# Designing a minibinder against dephospho-CoA kinase

The target is dephospho-CoA kinase from Flavobacteriaceae, the enzyme that completes coenzyme A synthesis. The site is a broad surface, mostly helices and loops, where hydrophobic patches lie among polar and charged groups.

Target sequence: MMKIIGVTGGIGSGKTTIINYIKSKGFAVYIADGAGRKVMQKREIIQQINQLFNDEVLLPDGFLDRSKIASLVFNNNYLLQKLNNVVHPAVALDFEEFKKENASEKVIFKETAVLFESGSYKECDATILITAPLEIRIKRVMQRDNITKEQVESRIKNQLSDDQKAALATYIVENIDLKHAFKSIDDIIIKILNN

Starting binder, 93 residues: MKLYILNVKVPKEQADKMKEFIDSLHFEKVYEGENTIIYMSFDPEHGGGAIQYHSGDEDVNVRIVFVNEQLSKFYKDQLEKQFKKVEIEESEE

All structures and binding outcomes here are in silico predictions, not measurements. Each mutant is made from the running best and compared with it, and substitutions always refer to the binder.

## The central loop and second helix

Gly48Gln leaves predicted affinity about the same. The backbone of this loop glycine hydrogen-bonds to target Asn84. Glutamine keeps that bond, adds others to target Asn84 and His88, and touches target Val87, while binder Val67 loses contact with target His88. The new bonds may only repay that loss and the cost of shedding water. Glycine stays.

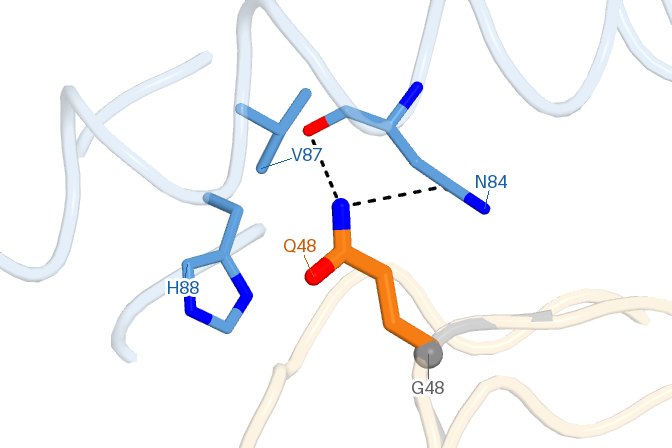
Gly48Gln beside target Asn84, Val87 and His88, with the old side chain gray, the new one orange and target residues blue. Only one of the repeated predictions is pictured each time, with dashes for its possible hydrogen bonds; the discussion ignores those that don't recur across predictions.

Phe74Asn also scores level with the start and is set aside. In the second helix, phenylalanine lies against target Glu117, Asn158, Gln159 and Leu160, whereas asparagine hydrogen-bonds to the backbone of target Glu117. With small gains elsewhere, this polar contact appears to compensate for the ring.

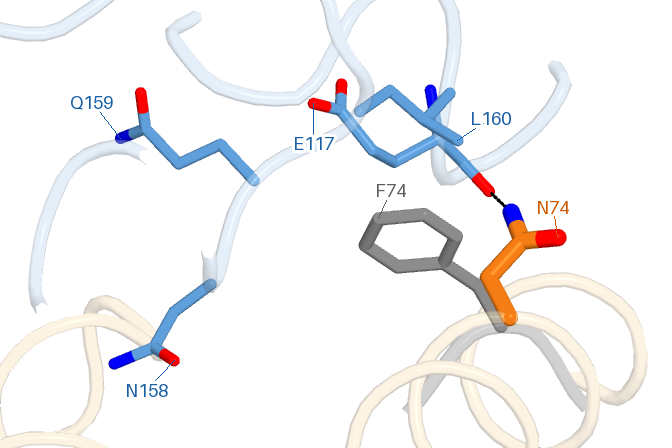
Phe74Asn with target Glu117, Asn158, Gln159 and Leu160.

With Glu28Ala + Glu45Arg + Phe74Ile + Glu93Asp, predicted affinity falls sharply. Ala28 gives up salt bridges to target Arg37 and Arg66. Arg45 pairs with target Glu123, but puts positive charge beside target Lys110, the old glutamate's partner. Ile74 covers less surface than phenylalanine, and Asp93 still bonds to target Asn77. Disrupted charge pairing is the likeliest cause, although no substitution is tested alone.

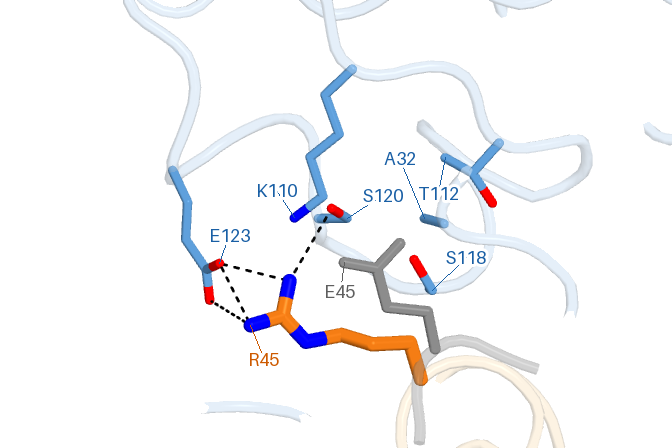
Glu45Arg with target Ala32, Lys110, Thr112 and Glu123.

## The sheet and its surroundings

Leu3Arg is predicted to bind more weakly than the start. On the first strand, leucine rests against target Asn77 and Gln81; arginine bonds to the backbone of the former and still touches the latter. Nearby, binder Met1 loses its backbone hydrogen bond to target Gln81 and its contact with target Asn84, suggesting that the long, charged side chain unsettles the binder's amino terminus.

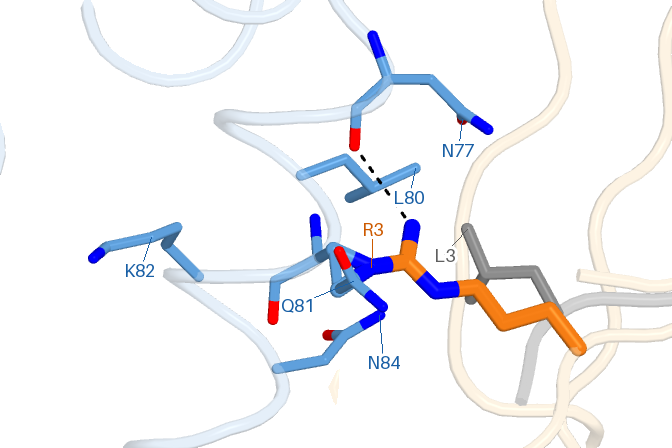
Leu3Arg with target Asn77, Gln81 and Asn84.

Leu3Gln + His46Thr + Gln52Asn + Gln70Asn scores above the start and becomes the running best. Gln3 makes the contacts that arginine makes, but here binder Met1 keeps its bond to target Gln81. Thr46 lets go of target Asp33 while staying against target Val114, and Asn52 preserves contact with target Phe74. In the second helix, Asn70 moves a hydrogen bond from the backbone of target Phe116 to that of target Ser118. Binder His26, Thr36 and Ala50 gain packing contacts, so the surfaces may fit more closely, but no single substitution can take the credit.

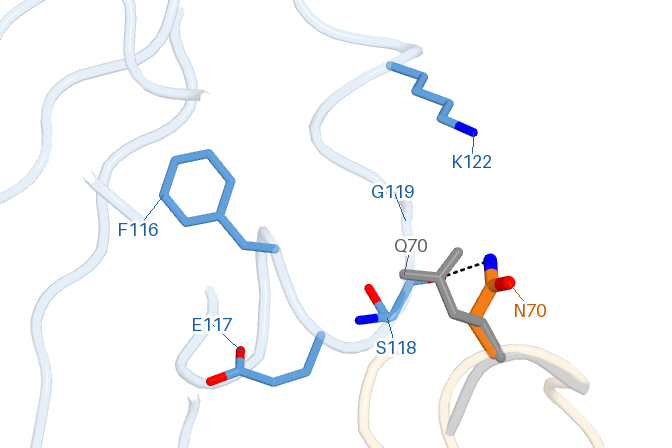
Gln70Asn with target Phe116, Glu117 and Ser118.

Gln3Asn + Glu20Lys + Tyr31Phe + Glu45Leu scores far below the new running best. The shorter Asn3 scarcely reaches target Asn77 and Gln81. Leu45 still touches target Ala32 but cannot form a salt bridge with target Lys110. Binder positions 20 and 31 have little target contact before or after, which points toward positions 3 and 45 as the cause.

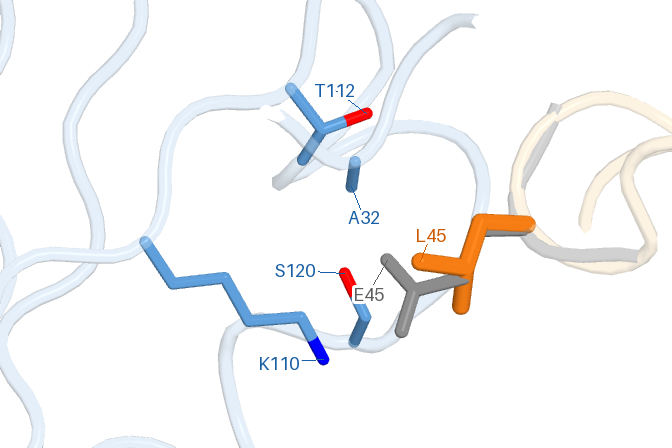
Glu45Leu with target Ala32, Lys110 and Thr112.

## Helix and loop contacts

For Leu71Asn, predicted affinity falls. Leucine on the second helix nestles against target Val114, Glu117 and Ser118, while asparagine only grazes the latter two. This spot seems to favor a nonpolar side chain, since even polar target residues offer carbon atoms to pack against.

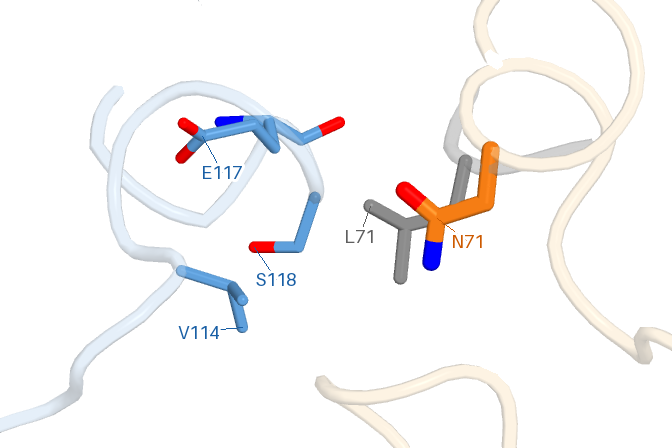
Leu71Asn with target Val114, Glu117 and Ser118.

Ile5Met + Phe42His + Glu45Asp + Arg63Met scores below the running best. In the loop, Phe42 fits against target Gly36, Met40 and Arg66, contacts that the more polar histidine largely loses. Met63 touches target Asn77 but lacks arginine's hydrogen bonds to it and to target Asn75. Asp45 retains the salt bridge and position 5 is peripheral, so positions 42 and 63 are the stronger suspects.

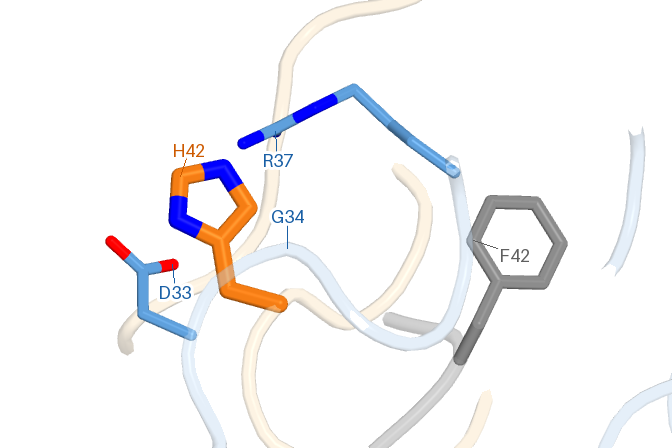
Phe42His near target Asp33, Gly34 and Arg37, with the old binder laid onto the new pose.

Glu28Thr + Tyr31His + Asp43Ser + Phe74Met is predicted to bind more weakly. Thr28 forfeits the salt bridges to target Arg37 and Arg66. Binder Asp43 hydrogen-bonds to the backbone of target Gly34, Ala35 and Gly36 at the start of a helix, where exposed amide groups suit a carboxylate; serine bonds to the backbone of target Ala32 instead. Met74 also covers less than phenylalanine. A new bond from His31 to target Ser67 apparently cannot offset these losses.

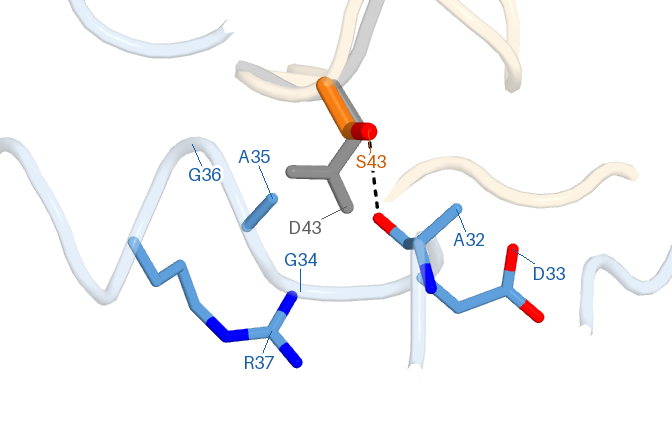
Asp43Ser with target Ala32, Gly34, Ala35 and Gly36.

## The second and third strands

With Val30His, predicted affinity rises, and this mutant becomes the running best. Valine touches target Ala70 and bonds through its backbone to target Ser67. Histidine spreads across target Arg66, Ser67 and Ala70, also with a hydrogen bond to the serine. Binder Met40 and Phe42 gain contacts with target Leu80 and Leu83, respectively, though some packing elsewhere is lost. Broader coverage of the target helix plausibly explains the gain.

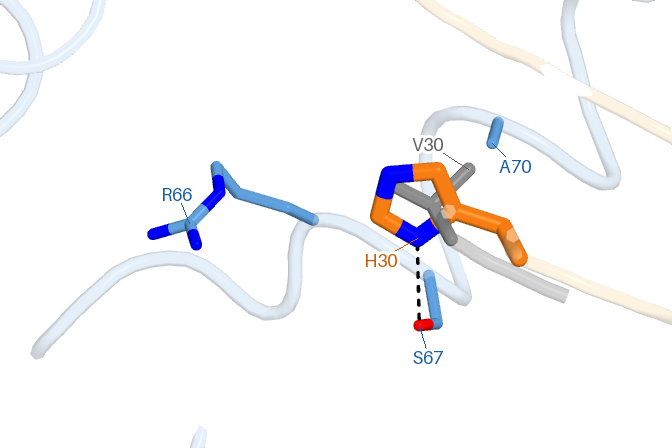
Val30His with target Arg66, Ser67 and Ala70.

Ile38Val makes no appreciable difference to predicted affinity, so isoleucine stays. Both branched side chains suit a strand and reach target Ala70 and Phe74, and isoleucine's extra carbon seems dispensable.

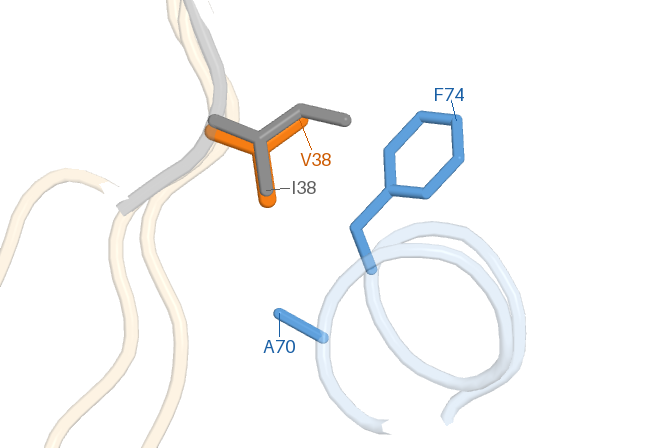
Ile38Val with target Ala70 and Phe74.

## Around the loop proline

Asp43Leu + Pro44Leu + Gln82Trp + Glu93Leu is predicted to bind much more weakly. Leu43 touches target Asp33 but abandons the backbone bonds at the helix start. Leu44 exchanges target His88 for Ala32 while still meeting target Val91. Trp82 and Leu93 keep touching target Asn158 and Asn77, respectively, but no longer hydrogen-bond to them. Despite new bonds elsewhere, hydrophobic bulk appears a poor replacement for well-placed polar groups, and losing proline may matter too.

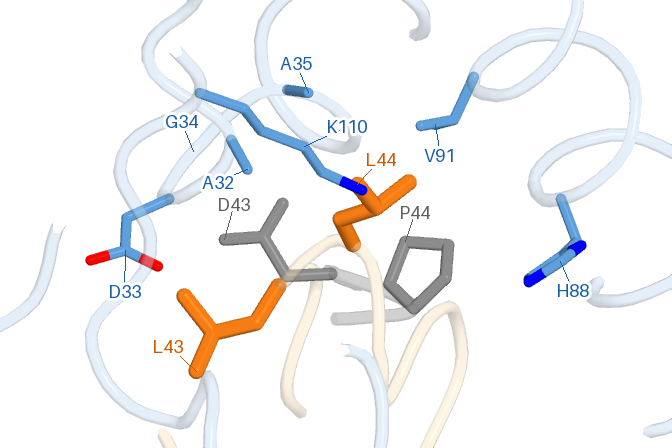
Asp43Leu + Pro44Leu with target Ala32, Asp33, Gly34, His88 and Val91.

Pro44Asn alone scores far below the running best. Proline sits against target His88 and Val91, whereas asparagine leaves both and merely brushes target Ala32 and Gly36. Binder Gln3 and His30 also lose hydrogen bonds. Proline probably supplies both a nonpolar surface and a rigid backbone that positions the wider interface.

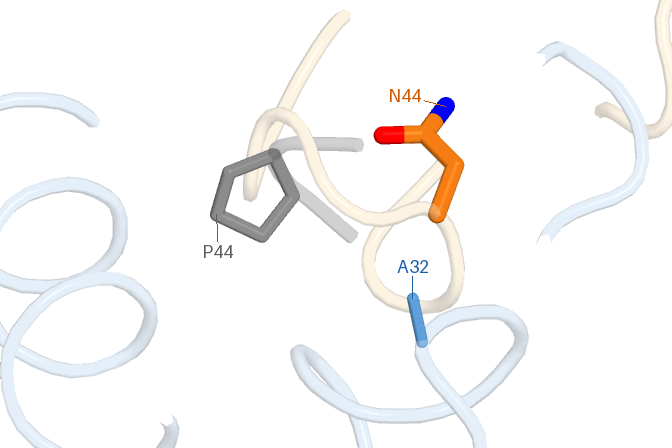
Pro44Asn near target Ala32, with the old binder laid onto the new pose.

## Across the helix and sheet

Predicted affinity falls with Val65Thr + Val67Ile + Leu71Trp + Gln78Arg. Thr65 still meets target Leu80, Ile67 still meets target His88, and Trp71 keeps leucine's partners. Arg78 adds a bond to the backbone of target Lys157. These local contacts do not explain the decline, although more distant losses, including the salt bridge from binder Glu28 to target Arg66, may contribute.

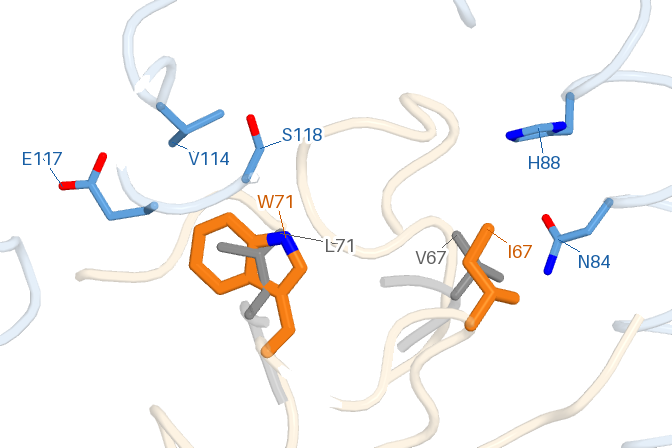
Leu71Trp + Val67Ile with target His88, Val114, Glu117 and Ser118.

His30Leu scores about the same as the running best, and histidine is retained. Leucine also covers target Arg66 and Ala70, and bonds to target Ser67 through its backbone, as valine does. Histidine's advantage over valine may therefore come from reaching target Arg66 more than from its particular chemistry.

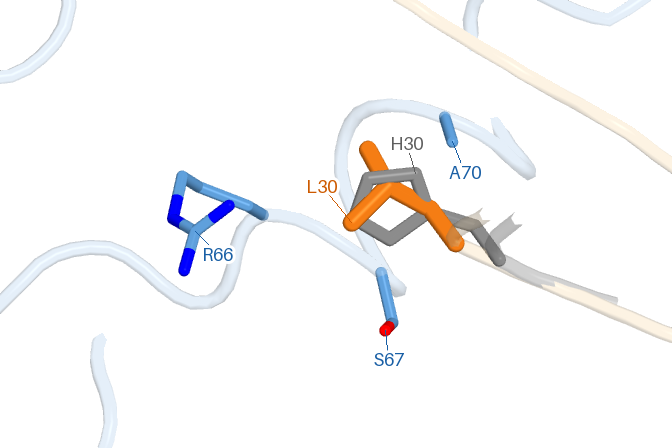
His30Leu with target Arg66, Ser67 and Ala70.

## The whole interface

The best design overall carries Leu3Gln + Val30His + His46Thr + Gln52Asn + Gln70Asn. It is predicted to bind more tightly than the start, with a confidently modelled interface.

Final sequence: MKQYILNVKVPKEQADKMKEFIDSLHFEKHYEGENTIIYMSFDPETGGGAINYHSGDEDVNVRIVFVNENLSKFYKDQLEKQFKKVEIEESEE

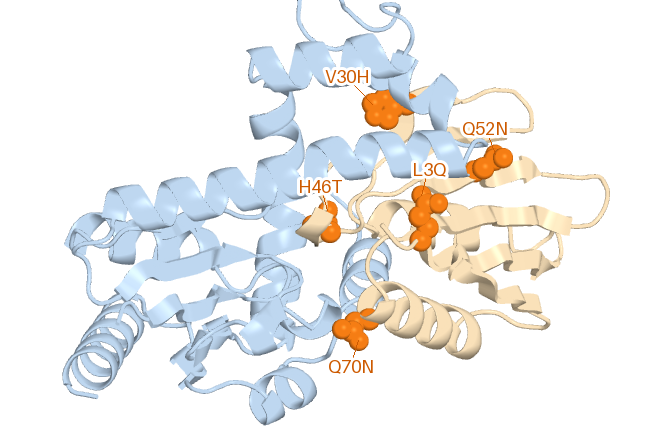
The final complex, with the target pale blue, the binder pale orange and side chains that differ from the start as orange spheres.

The predictions favor a binder whose loop, sheet and second helix all engage the target. Single substitutions give the clearest guidance: proline at 44 against target His88 and Val91, nonpolar leucine at 71, and histidine or leucine at 30 to reach target Arg66. Combined substitutions suggest, less firmly, acidic residues at 28 and 45 facing the target's positive charges, aspartate at 43 for the helix backbone, phenylalanine at 42, and glutamine at 3 and arginine at 63 to bond with target Asn77.

There is room for valine at binder position 38, glutamine at 48 and asparagine at 74. The predictions disfavor arginine at 3, asparagine at 44 or 71, and combinations that remove the acidic groups at 28, 43 or 45. Extra hydrogen bonds or bulk alone do not reliably raise predicted affinity.